Shaping a nanobody against an ACT domain

This site posed a mixed chemical problem. Greasy helical side chains lay beside an exposed β-strand edge, with acidic residues nearby, so a binder had to cover hydrophobic surface while satisfying backbone hydrogen bonds. The target was the ACT domain-containing protein ACR from commelinids, and the binder was a nanobody. All structures and outcomes here were computed, with effects judged by comparing predicted interfaces, and nothing was measured.

Target sequence: MISLPNIVDVDIATHIEIHDDGPERSLLLVETADRPGLLIDLVKIISDNSVTVQSGEFDTEGLLAKAKFHVSYRGKPLIKSLKDVIVNSLRYYLRRPTTEDASF

Starting nanobody: QVKLQESGGGLVQPGESLTLSCAVSVRSFSYYLLGWYRQAPGKQREMVASILGEGITSYLDSVKGRFTVSRDNTKNTVKLQMNSLKPEDTAIYYCNAQIRDDGEYYQYWGQGTQVTVSS

A model of the two together, with the target as the first chain:
């Protein structure tokens, strides 16, 4: 019996949560494999959906990045549908290298 | 062309403070991830602090609570306030700017400024 390699676990390590954090914002948590430009790209994806990043923290532990963003839409927490849009947009970006996503 | 110029380094005693400043000659300064890295003799360059936008920050664990990174988008400057300096903070400090532009990732470095904390 061969043991399972840790390489498989790296792809499964992406974790995205979003929930409300008081009456004026939501908290978005992202854990994923680190890569060049990750923070810039995460913030651009969020902002492209008209969501404001009020503040945040970005830290790395080994090969893993951990980001916390305080986000809002027009000064309010994100509604469910917008939360879903953000999570789906981030998951799409984080699961695919740019070159492998280069089909038309 | 992107130019980064650090200032504010020098020789200080343990427990003292310094403020590093970096002038960043770019258009669209607000889009850059700005930061400070350091390299001590015989060691690899390490990130000390970075800031994106108005308040998305990252800090090296050993400097949290002592160092504060900030940016001034009207003056195109990024600063590092270094309090409670220790001999192990002795290093050349480099200003760094990162951007993704037209799908490509770019990173730019200053020439560095020496910070020496006497033992």
């Amino acid at each position: 019996m061969i043991s399972l390699p840790n390489i498989v676990d790296v792809d499964i390590a992406t974790h995205i949560e979003i929930h409300d954090d008081g009456p004026e914002r939501s908290l978005l948590l992202v854990e994923t494999a680190d890569r060049p430009g990750l923070l810039i790209d995460l913030v651009k994806i969020i902002s492209d959906n008209s969501v404001t990043v009020q503040s945040g923290e970005f830290d790395t532990e080994g090969l893993l990045a951990k980001a916390k963003f305080h986000v809002s839409y027009r000064g309010k927490p994100l509604i469910k549908s917008l939360k879903d849009v953000i999570v789906n947009s981030l998951r799409y970006y984080l699961r695919r290298p740019t070159t492998e996503d280069a089909s038309f | 062309q992107v130019k980064l110029q650090e200032s504010g380094g020098g020789l200080v005693q343990p427990g003292e403070s310094l403020t590093l400043s970096c002038a960043v000659s770019v258009r669209s300064f607000s889009y850059y991830l700005l930061g400070w890295y350091r390299q001590a003799p015989g060691k690899q360059r390490e990130m000390v602090a970075s800031i994106l936008g108005e308040g998305i920050t990252s800090y090296l664990d050993s400097v949290k609570g002592r160092f504060t990174v900030s940016r001034d988008n009207t003056k195109n400057t990024v600063k590092l306030q270094m309090n409670s300096l220790k001999p192990e903070d002795t290093a050349i400090y480099y200003c760094n700017a990162q951007i993704r532009d037209d799908g490509e990732y770019y990173q730019y470095w200053g020439q560095g400024t020496q910070v020496t904390v006497s033992s």

Numbering runs sequentially along each chain, without an antibody scheme. Mutations are always in the nanobody, and each step was compared with the working design, the best one up to that point.

1. The run began with I56P/T57S in CDR2. Binder I56 lay against target L39, V43, V53, S55, G56 and F69, while binder T57 made backbone hydrogen bonds with target G56 and F58. The model suggested that the pair severely hindered recognition, and it could not place the nanobody reliably. Proline may have distorted the paired strand, though the two mutations were not separated.

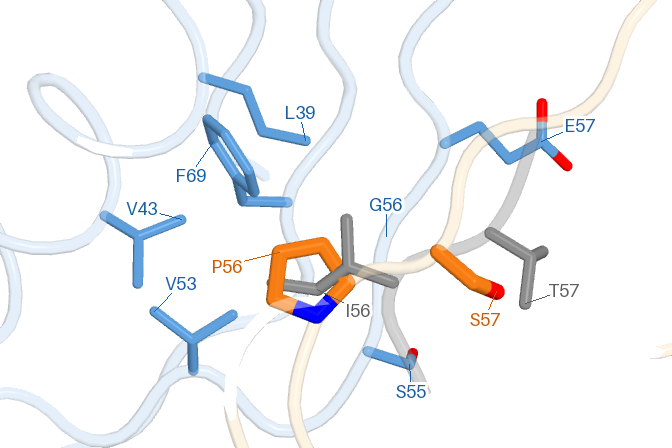
I56P/T57S near target L39, V43, G56 and F69, with old side chains in gray, new ones in orange and target residues in blue. Only one of the repeated predictions is pictured each time, with dashes for its possible hydrogen bonds; only those that persist from model to model count as bonds in the text.

2. L33I altered a CDR1 leucine resting on L39 and I40 of the target helix. In a word, the prediction was worse, and by a long way. No dependable binding mode emerged. Isoleucine has the same volume but branches nearer the backbone, so shape probably mattered.

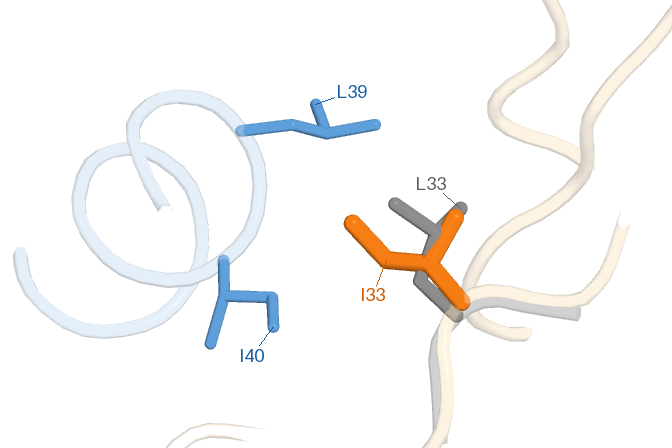
L33I beside target L39 and I40.

3. I56V/D101E shortened the isoleucine that lay between the target's helix and strands, and lengthened a CDR3 aspartate with no steady target contact. Given this pair, the model expected improved binding, and it became the working design. Binder V56 touched only target L39, G56 and F69, E101 still had no steady partner, and binder S58 stopped leaning on target F58. These contacts did not explain the gain, and neither mutation could be credited alone.

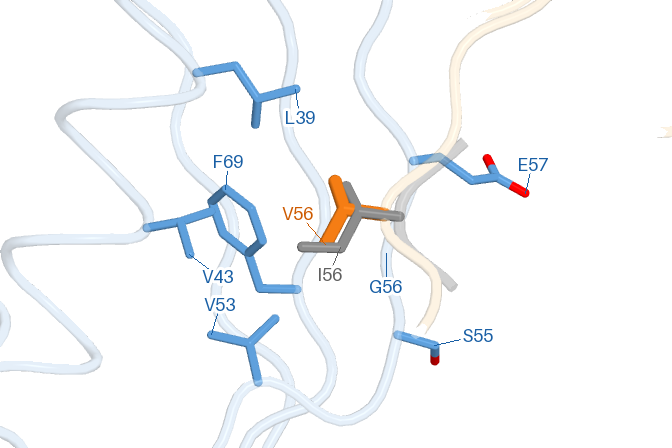
I56V among target L39, V43, V53, G56 and F69.

4. G55N added a side chain to a CDR2 glycine whose backbone was hydrogen-bonded to target G56. The predicted binding call was a gain, and the mutation was carried forward. Asparagine kept that bond, added one to the backbone of target Q54 and lay against target S55. Binder S58 regained its packing with target F58, while binder V56 lost target F69. The small amide probably helped by satisfying more of the strand edge.

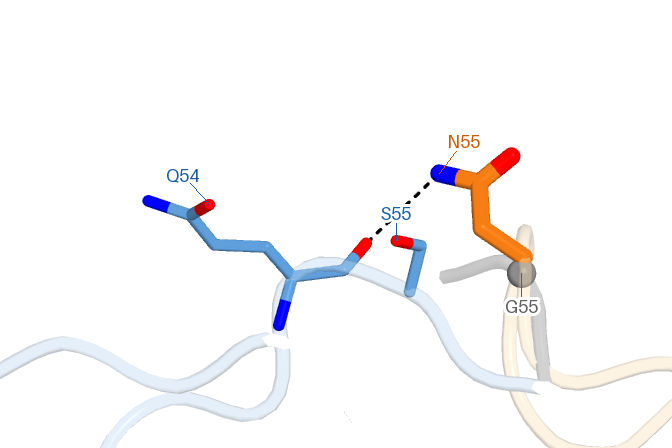
G55N next to target Q54 and S55.

5. N55I replaced that asparagine, with its bond to target Q54, by a branched hydrocarbon. It was expected to weaken binding greatly. Isoleucine touched target V53, Q54 and S55 and kept the backbone pairing, and binder V56 recovered target F69, but the Q54 bond was gone. Extra packing apparently could not pay for crowding a polar edge with a nonpolar group.

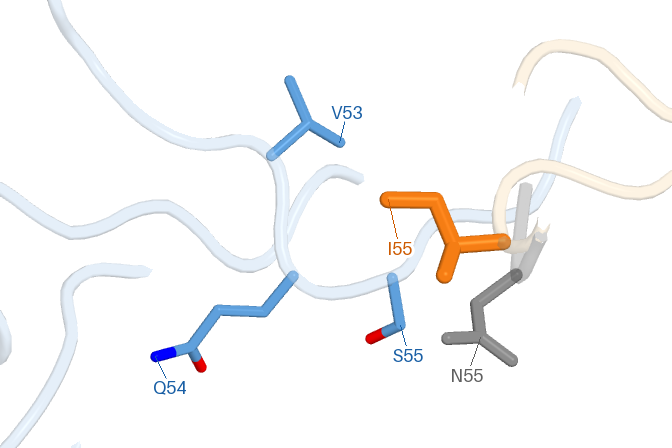
N55I alongside target V53, Q54 and S55.

6. N55T/V56Q changed both the asparagine on the strand edge and the valine touching target L39 and G56. The model suggested that recognition suffered badly, and it offered no trustworthy arrangement of the complex. Threonine may have been too short to replace the amide, or glutamine too polar for the greasy patch.

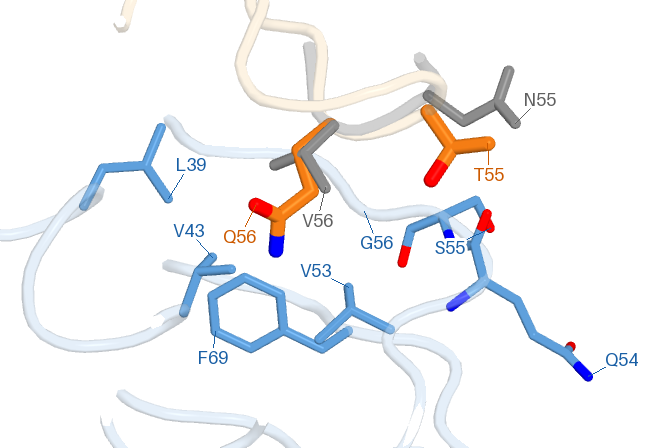
N55T/V56Q laid onto the earlier design's pose, near target L39, Q54, S55 and G56.

7. S58L replaced a CDR2 serine that lay against target F58 and hydrogen-bonded to its backbone. The one-word forecast was worse. The nanobody shifted, putting the leucine on target G56 and F69, binder V56 on target V53, and the backbone of binder Y59 in a bond with target G56. Binder N55 lost target Q54 and S55, binder L52 lost target L39, and binder D61 approached the like-charged target E57. Trading a hydroxyl for bulk seemed to have pushed the strands out of register.

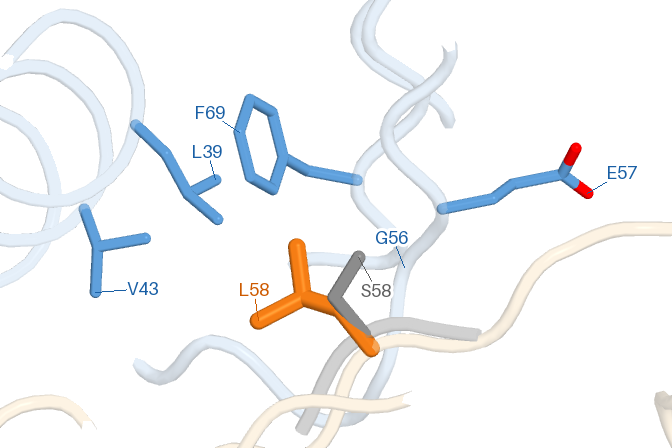
S58L with the old binder laid onto the new pose, near target L39, G56, E57 and F69.

8. Y59H changed a CDR2 tyrosine that only grazed target D59. Given this mutation, the model expected essentially unaltered binding, so the tyrosine stayed. Histidine was just as peripheral, which probably explained the indifference.

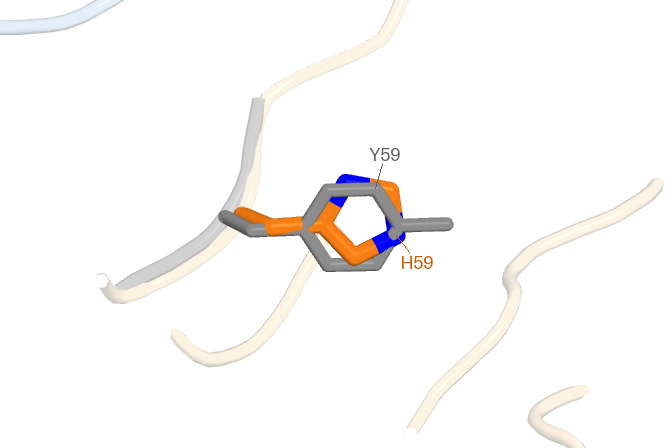
Y59H, with no target residue close enough to be drawn.

9. Y105I replaced a CDR3 tyrosine lying over P36 and G37 in a target loop. The computed binding call was no real change, and it was not adopted. Isoleucine kept only the target G37 contact, suggesting that the aromatic ring was dispensable.

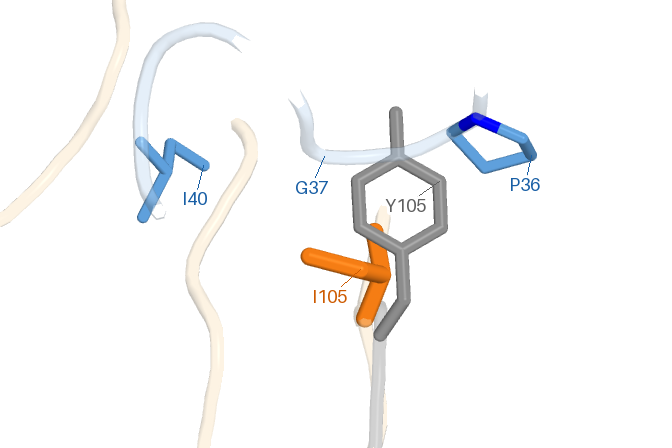
Y105I near target P36, G37 and I40.

10. N55L exchanged the asparagine bonded to target Q54 for a nonpolar residue of similar shape. It was expected to weaken binding. Leucine retained the target S55 contact and the backbone pairing but lacked the Q54 bond, which pointed again to the amide. The penalty was smaller than with isoleucine, perhaps because leucine branches farther from the backbone.

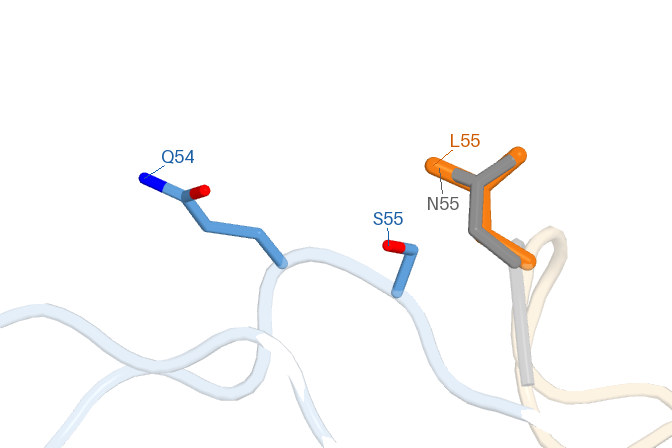
N55L next to target Q54 and S55.

11. L33V shortened the CDR1 leucine that met target L39 and I40. The model suggested a major loss of recognition. Valine reached only target I40. Taken with isoleucine, this implied that the position wanted leucine's shape and tolerated β-branching poorly.

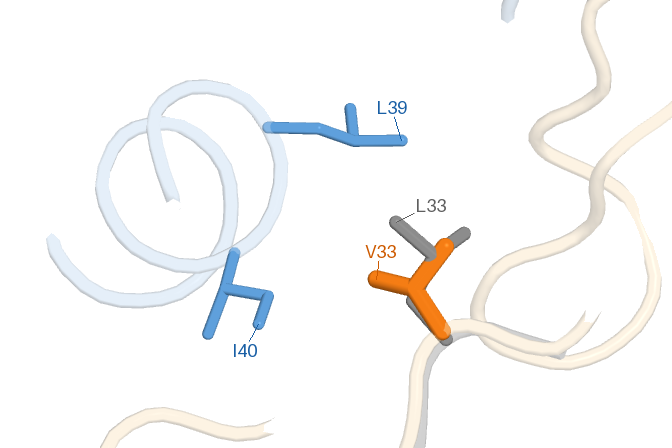
L33V beside target L39 and I40.

12. V56I restored the original residue where valine touched target L39 and G56. The prediction, in a word, was neutral, and valine stayed. Isoleucine additionally reached target V43 and V53, to no evident benefit. This hinted that D101E had a part in step 3, although the arrival of binder N55 had since changed the context.

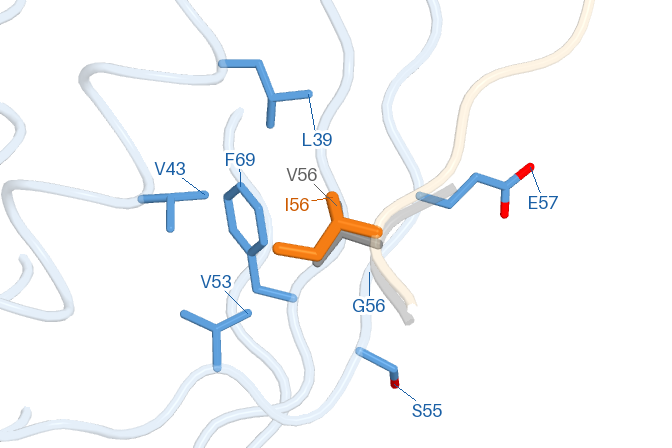
V56I among target L39, V43, V53 and G56.

13. V56Y put a large aromatic in place of the same valine, against target L39 and G56. Given this mutation, the model expected sharply diminished binding and found no convincing placement. A space that accepted valine or isoleucine was probably too tight for the ring.

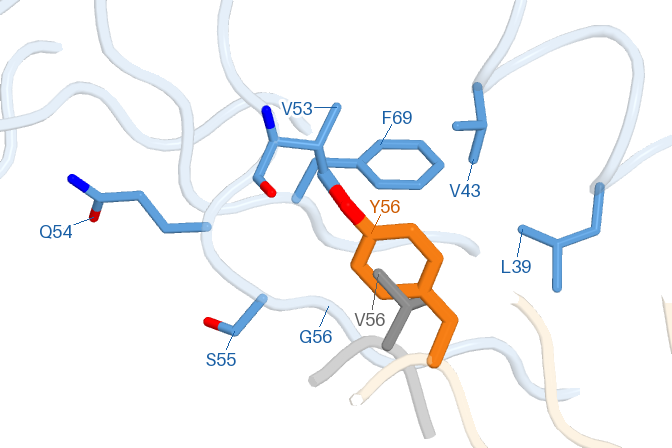
V56Y near target L39, V43, V53 and F69.

14. N55Y/V56S replaced the asparagine bonded to target Q54 and the valine resting on target L39. The predicted call was a heavy loss, with the complex left undefined. Bulk at the strand edge and a lost hydrophobic contact were both plausible causes.

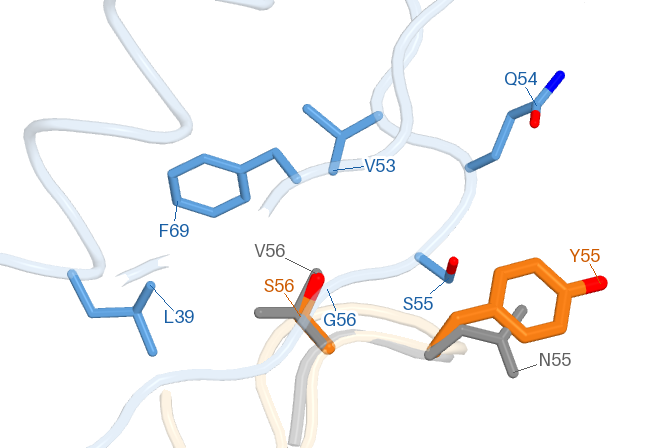
N55Y/V56S laid onto the earlier design's pose, near target L39, Q54, S55 and G56.

15. S58T added a methyl group to the serine that bonded to and lay against target F58. It was expected to weaken binding severely. Threonine kept both interactions, so the contacts did not account for the result. Since leucine also fared poorly, there may have been little room beyond a serine.

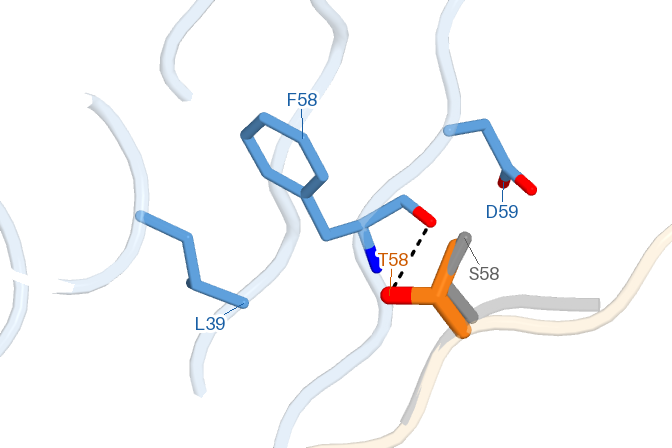
S58T near target L39, F58 and D59.

16. L52F/Q98N enlarged a CDR2 leucine touching target L39 and V43, and shortened a CDR3 glutamine that just brushed target I40. The model suggested that recognition was strongly impaired. Phenylalanine added a contact with target I40, while the asparagine remained marginal. The ring may have crowded the helix, but Q98N could not be excluded.

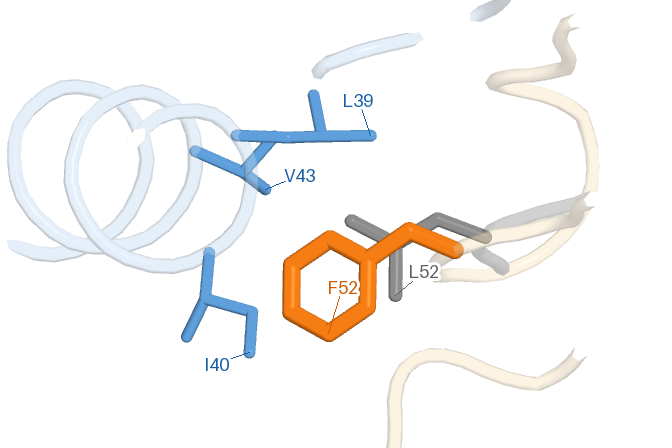
L52F against target L39, I40 and V43.

17. L52V/R100Y trimmed that leucine and replaced a CDR3 arginine, which lay against target D41, formed a salt bridge with it and bonded to the backbone of target P36. The forecast came down to worse, and greatly so. No credible complex was obtained. Losing the charge pair or loosening the helix packing could each have been responsible.

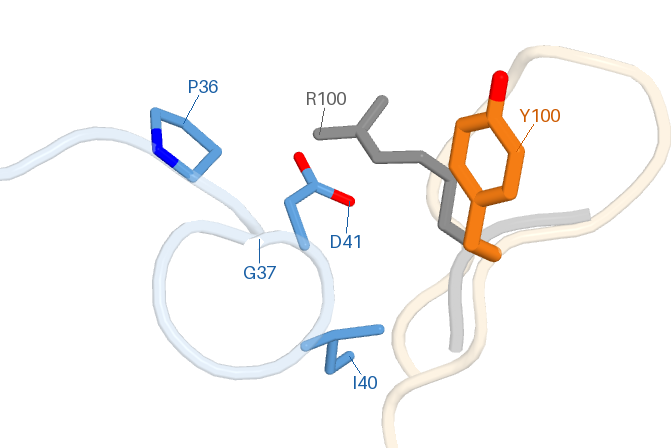
R100Y laid onto the earlier design's pose, near target P36, G37, I40 and D41.

18. Y105L changed the tyrosine covering target P36 and G37. Given leucine there, the model expected improved binding, and the mutation was kept. Leucine held both contacts, whereas isoleucine had lost target P36. It may simply have fitted the loop more snugly than the ring, though the contacts alone did not distinguish the two.

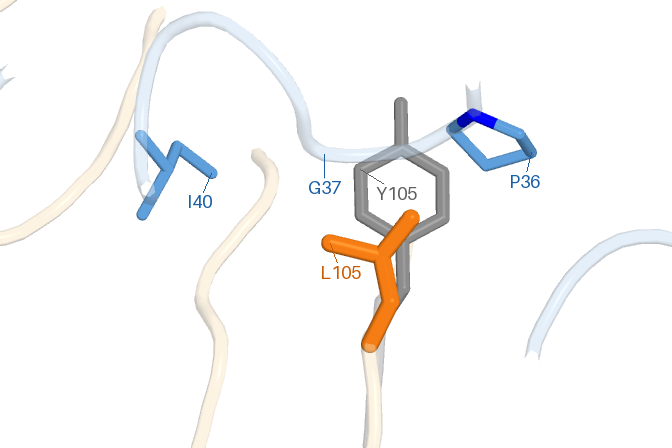
Y105L near target P36, G37 and I40.

The best design carried G55N/I56V/D101E/Y105L. It was predicted to bind far better than the starting nanobody, with a confidently modelled interface.

Final nanobody: QVKLQESGGGLVQPGESLTLSCAVSVRSFSYYLLGWYRQAPGKQREMVASILGENVTSYLDSVKGRFTVSRDNTKNTVKLQMNSLKPEDTAIYYCNAQIREDGELYQYWGQGTQVTVSS

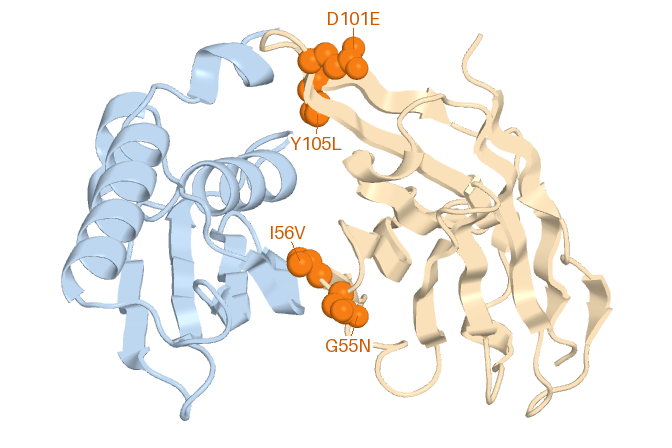
The whole final complex, with the target pale blue, the binder pale orange and side chains that differ from the start as orange spheres.

For this target, the predictions favored a CDR2 strand paired with target G56 and F58 through the backbones of binder residues 55 and 57. They preferred asparagine at binder 55, to reach the backbone of target Q54, and serine at binder 58. Against the target helix, they favored valine or isoleucine at binder 56 and leucine at 33. In the final model L33 touched only target I40, while binder L52 covered target L39 and V43. Leucine at binder 105 suited the target's P36 and G37 loop.

Binder R100 and K64 formed salt bridges with target D41 and D59, respectively, though neither was tested alone. Binder D61 also sat near target D59, an untested possible repulsion, and binder 59 tolerated histidine. The predictions argued against nonpolar side chains at binder 55, β-branching at 33, a large ring at 56 and added bulk at 58. Throughout, they favored matching shape and polarity over simply touching more of the target.